Student: An exposed phenylalanine, flanked by other aromatic rings and charged loops, marks this site on the cold shock domain-containing protein from Ferruginivarius sediminum.

The target is: MREESFASAANDDGGQFASGTVKFYRADKGFGFVTPDDGSGDVYLPSKVLDALGIDRLQKGQRVKLRRRQGAKGPEVEDLRVLAS

The starting antibody Fv is: VH: EVQLQQSGPELVRPGASMKISCKASGYTFTNYFMNWVKQSHGKNLEWIGLIYPSAGFISYNQKFKGKATLTVDKSSSTAYMELLSLTSEDSAVYYCARIPIDDDDDDASNYWGQGTTLTVSS VL: QAVVTQESALTTSPGETVTLTCRSSTGAVTTRYTVNWVQEKPDHLFTGLIGGKNRRNPGVPARFSGSLIGDKAALTITGAQTEDEAIYFCALFHDPLMVFGGGTKLTVL

Modelled complex:
């Protein structure tokens, strides 16, 4: 992947962020899904990603940026940025 | 109004593979997990795995990894389970079931297909 | 890896309240679990009863309710009827795995 749009040294950890929308996140169950804007299919969102951000919940419909990886059970969010209002 | 219509009974030989279909209607197929369940004669239910049609998310019971393969066809709202390398131990009734994984969903009802009887004859 | 345990059999009488339970070998059944209840009648007729927190399927009578009681999930039938004689299974989902209980045969005499 080329590192052009946010391709500073701070962001070249092997993937690009895509825009998406939180489909749901269940804090009490520790998982959710994000729907990417590119139509590539929903992506599993584990609680460890939110824990790393210091966030314990996300609302359905929240706009985000996500970097994803292939996990054992399918695509999975590796890193997430919550878009501020 | 929610219906899960499974393919009919199958009689197959050992070593073969076969695929069971589960046609969903009456709801938005891609919004809910589809589960597969095995019931042997006189035995309890065994969960085989689940698939989330809107994602590539698939989870298997470890016992069935390598035995079962779950897929979906979103355009026809149909879930599939393929069973490989069949033996007499695979003879059972198999169900697809929409079973909610979320408490706060607007539609938290669980629905079951009518079952597909598989007989593996020696 | 979890084992989900239900009473193997229970007997009640018409009009009585009966509670079926569903226990996990890995610990308390908390709100981290999603609990579902299904009824099996002859022959292999599975009807969803309770899904999610305590949501009855359409057409399921109000006498059926789901809850968490102590460390267990519970299905309560308030005012049991003879047609409630069946086998009842719980299914516990703890991401990413689902486990069924062994089923409770309910007899209504």
């Amino acid at each position: 992947m080329r590192e052009e749009s946010f391709a500073s040294a701070a962001n070249d950890d092997g993937g690009q962020f895509a825009s998406g929308t939180v489909k749901f996140y269940r804090a009490d169950k520790g998982f959710g899904f994000v729907t990417p804007d590119d139509g590539s299919g929903d992506v599993y969102l584990p609680s460890k990603v939110l824990d790393a951000l210091g966030i314990d919940r996300l609302q359905k419909g929240q706009r985000v940026k996500l970097r994803r990886r292939q996990g054992a059970k399918g695509p999975e969010v590796e890193d997430l940025r919550v878009l501020a209002s | 109004e929610v219906q899960l219509q499974q393919s009919g009974p199958e009689l197959v030989r050992p070593g073969a593979s076969m695929k069971i279909s589960c046609k969903a209607s009456g709801y938005t197929f891609t919004n809910y997990f589809m589960n597969w369940v095995k019931q042997s004669h006189g035995k309890n239910l065994e969960w085989i795995g689940l698939i989330y049609p809107s994602a590539g998310f698939i989870s298997y019971n470890q016992k069935f990894k390598g035995k079962a393969t779950l897929t979906v066809d979103k355009s026809s709202s149909t879930a599939y389970m393929e069973l490989l390398s069949l033996t007499s131990e695979d003879s059972a009734v198999y169900y697809c079931a929409r079973i909610p994984i979320d408490d706060d969903d607007d539609d938290a009802s669980n629905y079951w297909g009518q079952g597909t009887t598989l007989t593996v004859s020696s | 890896q979890a084992v989900v345990t239900q009473e193997s059999a229970l007997t009640t009488s018409p009009g009585e309240t009966v509670t079926l339970t569903c226990r996990s070998s890995t610990g308390a059944v908390t709100t981290r679990y999603t609990v579902n209840w299904v009824q099996e009648k002859p022959d292999h007729l599975f009807t969803g009863l309770i899904g999610g927190k305590n949501r009855r399927n359409p057409g399921v009578p109000a006498r059926f309710s789901g809850s968490l009681i102590g460390d267990k999930a519970a299905l309560t039938i308030t005012g049991a009827q003879t047609e409630d004689e069946a086998i009842y299974f719980c299914a516990l989902f703890h991401d990413p795995l689902m486990v069924f209980g062994g089923g409770t045969k309910l007899t209504v005499l």

How should I read the results?

Tutor: Every structure and outcome here is computed, with no binding measured. Numbering runs sequentially along each chain. Antibody residues are marked heavy-chain or light-chain; unmarked ones, like that phenylalanine, Phe33, are the target's.

Student: The first round pairs heavy-chain A55R and I101Y. The alanine, in CDR-H2, touches Phe33 and Asp42; the isoleucine, in CDR-H3, touches Phe31. What happens?

Tutor: Predicted affinity falls sharply, and no reliable pose emerges. Either larger side chain might crowd the interface. The starting design stays.

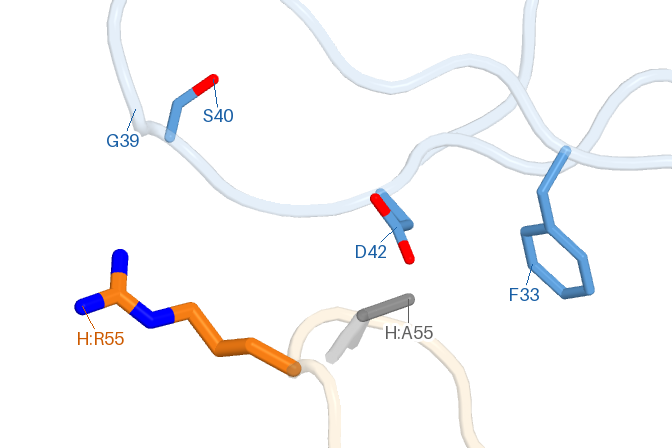
Heavy-chain A55R near Phe33 and Asp42, with the old side chain gray, the new one orange and target residues blue. Here and below, any dashes link polar atoms that lie close in one sampled model; the text counts only contacts that most of the models share.

Student: What about light-chain H94N and D95N, in CDR-L3? The histidine has no stable contact; the aspartate meets Phe31 and Tyr44, hydrogen-bonding to the latter.

Tutor: The pair is predicted to bind far better and becomes the best design so far. Light-chain Asn94 stays uninvolved, while light-chain Asn95 keeps Phe31 and the hydrogen bond. Removing a charge beside aromatic rings may help, though neither replacement is isolated.

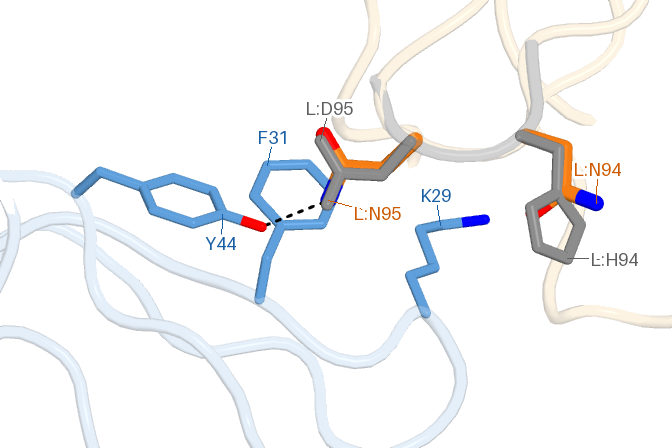
Light-chain D95N and H94N with Lys29, Phe31 and Tyr44.

Student: From there, heavy-chain I101L and light-chain N95I? Both old residues touch Phe31, and the asparagine bonds to Tyr44.

Tutor: Predicted affinity rises, so both replacements carry forward alongside light-chain Asn94. The leucine lies against Phe24, and the new isoleucine against Phe31 and Tyr44. Nonpolar packing on these rings plausibly outweighs the lost hydrogen bond.

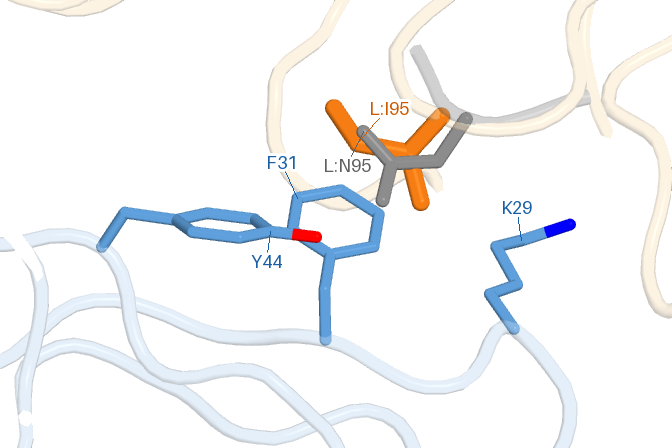
Light-chain N95I with Lys29, Phe31 and Tyr44.

Student: Heavy-chain Y52F and light-chain P96S? The tyrosine touches Phe33 and hydrogen-bonds to Asp42; the proline rests against Lys73.

Tutor: The modelled interaction gets much weaker. The phenylalanine meets Lys23 and Phe33 but lacks the hydroxyl for Asp42, and the serine only grazes Lys73. Either loss could matter.

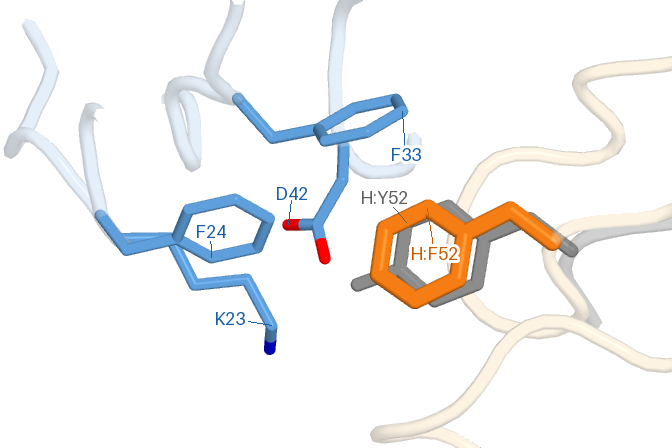
Heavy-chain Y52F among Lys23, Phe24, Phe33 and Asp42.

Student: Heavy-chain N31E and D102E? The asparagine hydrogen-bonds to Lys23; the aspartate touches Phe24 and salt-bridges Arg26.

Tutor: They are expected to hurt badly. Yet heavy-chain Glu31 salt-bridges Lys23, and heavy-chain Glu102 keeps its partners. Heavy-chain Asp103 loses Arg26, so the longer acid may disturb its neighbors.

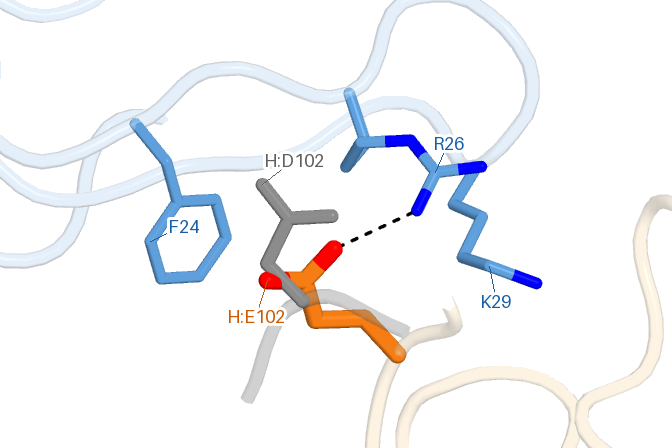
Heavy-chain D102E with Phe24, Arg26 and Lys29.

Student: Heavy-chain S59E and light-chain R32G? The serine touches Lys73; the arginine, in CDR-L1, lies along Lys29 and bonds to its backbone.

Tutor: This variant is predicted to bind worse. The glutamate touches Lys73 without a salt bridge, and the glycine hardly reaches Asp28 or Lys29, probably loosening the hold on that loop.

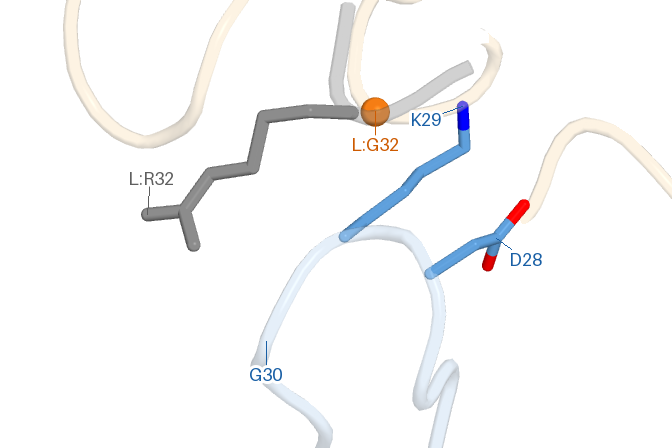
Light-chain R32G beside Asp28, Lys29 and Gly30.

Student: Heavy-chain F57L and D103L? The ring contacts Phe33, Tyr44 and Lys73; the aspartate salt-bridges Arg26 and Lys29.

Tutor: Predicted affinity falls steeply. Heavy-chain Leu57 misses Tyr44, and heavy-chain Leu103 trades its salt bridges for contact with Phe24. Nonpolar bulk seems a poor substitute for an acid facing basic residues.

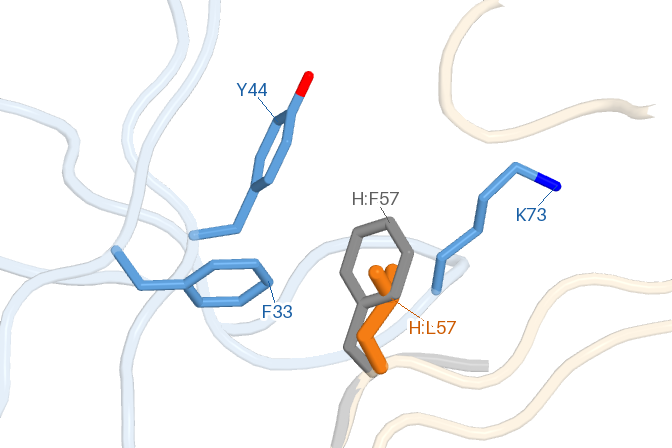
Heavy-chain F57L with Phe33, Tyr44 and Lys73.

Student: Heavy-chain F33S and S54D? That ring sits against the target's Phe31 and Phe33; the serine bonds to Asp42, backbone to backbone.

Tutor: The modelled interaction weakens greatly. Heavy-chain Ser33 makes no lasting contact, and heavy-chain Asp54 keeps the backbone bond but puts negative charge beside Asp42. Lost packing and repulsion are both plausible causes.

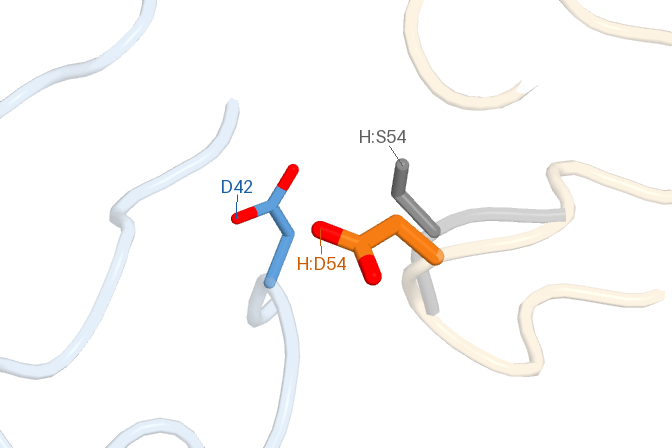
Heavy-chain S54D beside Asp42.

Student: Heavy-chain I58Q with D102E? The isoleucine's backbone bonds to that of Lys73, and the aspartate meets Phe24 and Arg26.

Tutor: Predicted binding is far worse, although both positions keep those contacts. Heavy-chain Phe33 loses Phe31, as in the earlier D102E round. That recurrence casts suspicion on the longer acid without isolating it.

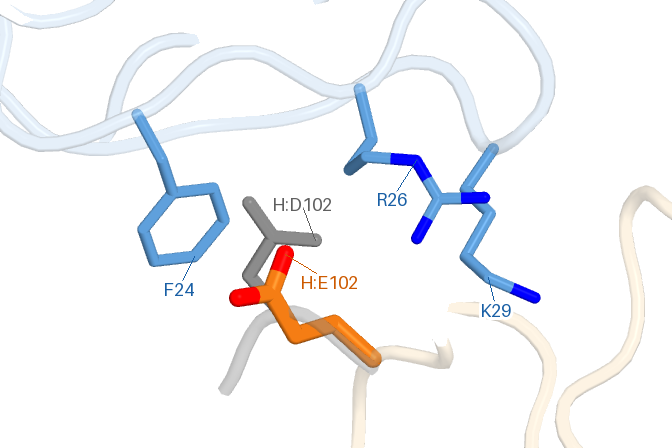
Heavy-chain D102E near Phe24, Arg26 and Lys29.

Student: Heavy-chain A55V and S59T, where the old residues touch Asp42 and Lys73 respectively?

Tutor: Predicted affinity drops a long way. The threonine keeps Lys73 and the valine reaches Gly41, Asp42 and Pro75, but the backbone-to-backbone bond between heavy-chain Ser54 and Asp42 goes. Branching may displace this snug loop.

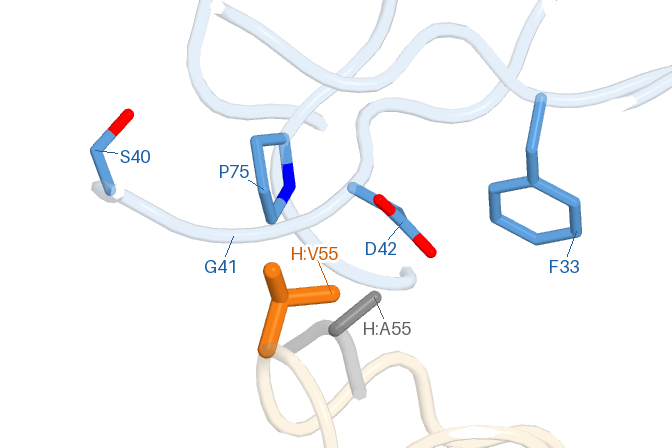
Heavy-chain A55V among Phe33, Gly41, Asp42 and Pro75.

Student: Heavy-chain F57Y and light-chain T31I? The ring touches Phe33, Tyr44 and Lys73; the threonine hydrogen-bonds to Asp28 and, through its backbone, Lys29.

Tutor: They are expected to hurt. The tyrosine retains the ring's partners, while the isoleucine keeps only the backbone bond. Losing Asp28 may contribute.

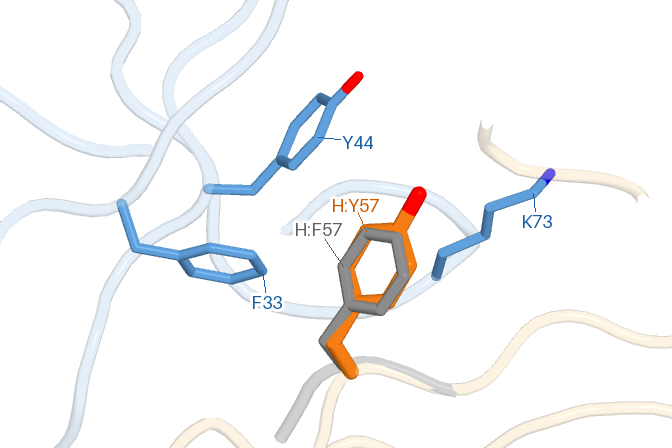
Heavy-chain F57Y with Phe33, Tyr44 and Lys73.

Student: And heavy-chain F57Y, at that same spot, with heavy-chain F33Y, whose old ring contacts the target's Phe31 and Phe33?

Tutor: The modelled interaction gets weaker. Heavy-chain Tyr57 again keeps its partners, but heavy-chain Tyr33 scarcely meets either ring. An added hydroxyl may fit this nonpolar patch poorly.

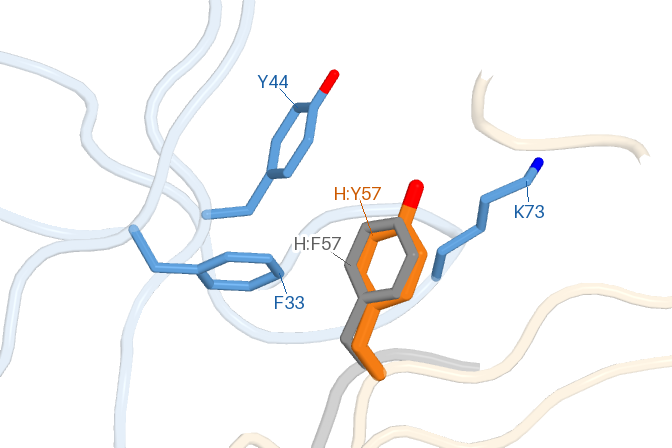
Heavy-chain F57Y beside Phe33, Tyr44 and Lys73.

Student: Heavy-chain G56N and light-chain Y33F? The glycine brushes Lys73, Gly74 and Pro75; the tyrosine's backbone bonds to Lys29.

Tutor: Predicted affinity is about level, so the best design so far stands. Both keep their contacts, suggesting that one position is peripheral and the other needs no hydroxyl.

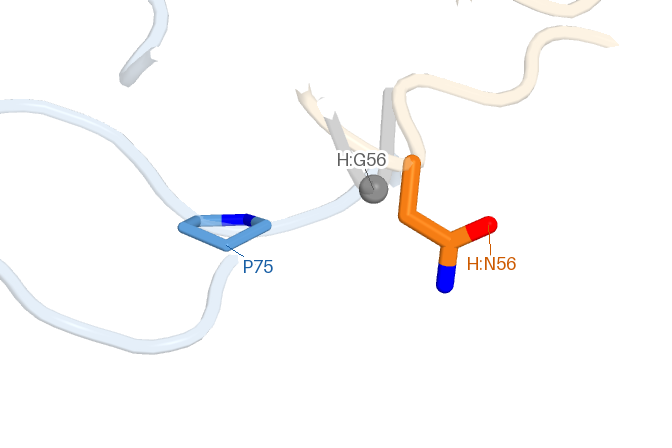
Heavy-chain G56N near Pro75.

Student: Light-chain T34D and K53S? The threonine hydrogen-bonds to Lys29; the lysine sits near the similarly charged Arg26.

Tutor: The pair is predicted to bind much worse. The repulsion goes and the aspartate salt-bridges Arg26, but it leaves Lys29, as do the backbones of light-chain Thr31 and Tyr33. Heavy-chain Asp104 also loses Arg26. The new bridge apparently cannot repay that network.

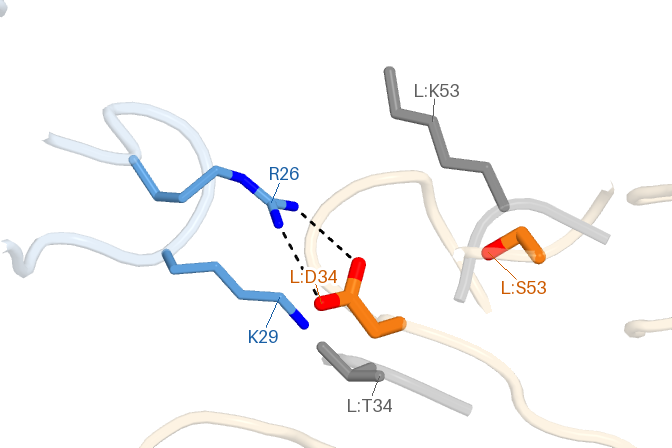
Light-chain T34D and K53S with Arg26 and Lys29.

Student: Heavy-chain A55G and I58P? The alanine touches Asp42, and the isoleucine makes the backbone bond with Lys73.

Tutor: Predicted affinity plunges, leaving no trustworthy pose. Proline lacks a backbone NH and glycine adds flexibility, so either might unsettle CDR-H2.

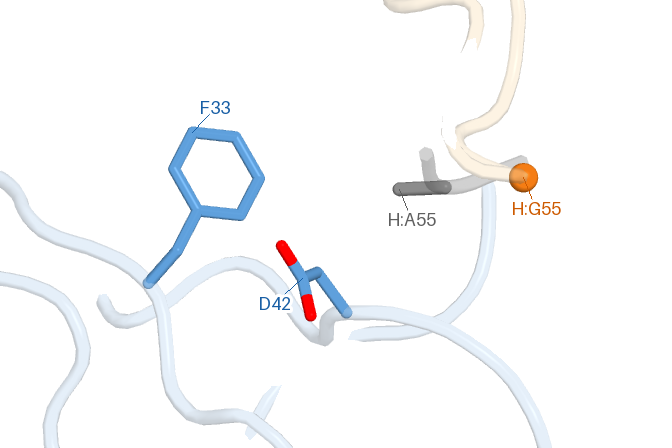
Heavy-chain A55G, laid onto the earlier design's pose, near Phe33 and Asp42.

Student: Heavy-chain D103E and light-chain T34V? The aspartate bridges Arg26 and Lys29, and the threonine bonds to Lys29.

Tutor: They are expected to hurt severely. The pose shifts, and neither new residue holds a contact. Preserving charge or shape seems insufficient where reach and a hydroxyl may matter.

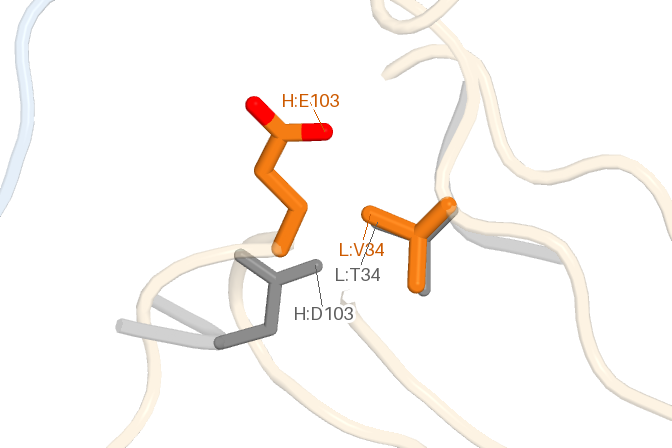
Heavy-chain D103E and light-chain T34V, with the old binder laid onto the new pose and no target residue close enough to draw.

Student: Heavy-chain S54T and D105N? The serine touches Asp42 and bonds to its backbone; the aspartate just skims Lys60.

Tutor: Predicted affinity is essentially unchanged. The threonine keeps both interactions, and the asparagine loses a contact that was probably marginal.

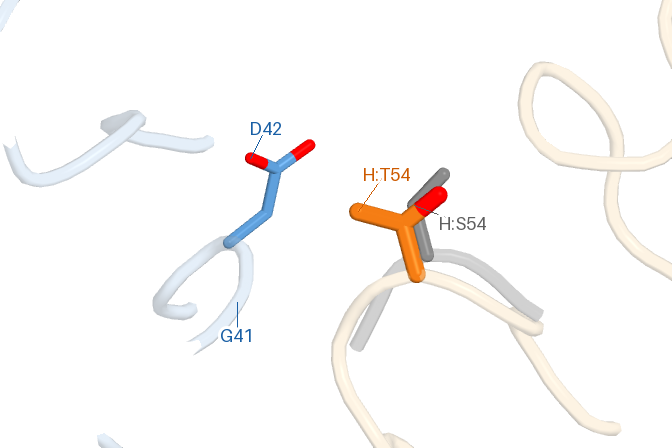
Heavy-chain S54T beside Gly41 and Asp42.

Student: Which design comes out best overall?

Tutor: The one from round three, with heavy-chain I101L and light-chain H94N and D95I. It has a confidently modelled interface and is predicted to bind far better than the start.

Its sequence is: VH: EVQLQQSGPELVRPGASMKISCKASGYTFTNYFMNWVKQSHGKNLEWIGLIYPSAGFISYNQKFKGKATLTVDKSSSTAYMELLSLTSEDSAVYYCARIPLDDDDDDASNYWGQGTTLTVSS VL: QAVVTQESALTTSPGETVTLTCRSSTGAVTTRYTVNWVQEKPDHLFTGLIGGKNRRNPGVPARFSGSLIGDKAALTITGAQTEDEAIYFCALFNIPLMVFGGGTKLTVL

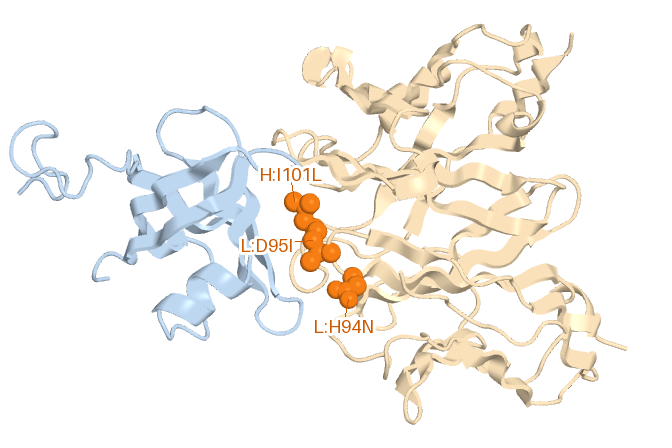
The final complex, target pale blue and binder pale orange, with side chains that differ from the start as orange spheres.

Student: So what does this target want?

Tutor: Replacements came in pairs, so individual preferences are inferences. The predictions favor nonpolar cover for the target's aromatic rings: phenylalanines at heavy-chain 33 and 57, leucine at heavy-chain 101 and isoleucine at light-chain 95. They favor short acids at heavy-chain 102 to 104 around Arg26 and Lys29, with light-chain Thr31, Arg32 and Thr34 holding the Asp28 and Lys29 loop.

Near Asp42, they favor heavy-chain Tyr52, a small neutral residue at heavy-chain 54 and alanine at heavy-chain 55, with the heavy-chain 58 backbone free to bond to Lys73. They argue against acid beside Asp42, lengthening the CDR-H3 aspartates, reshaping the snug part of CDR-H2, and gaining a salt bridge at the cost of established hydrogen bonds.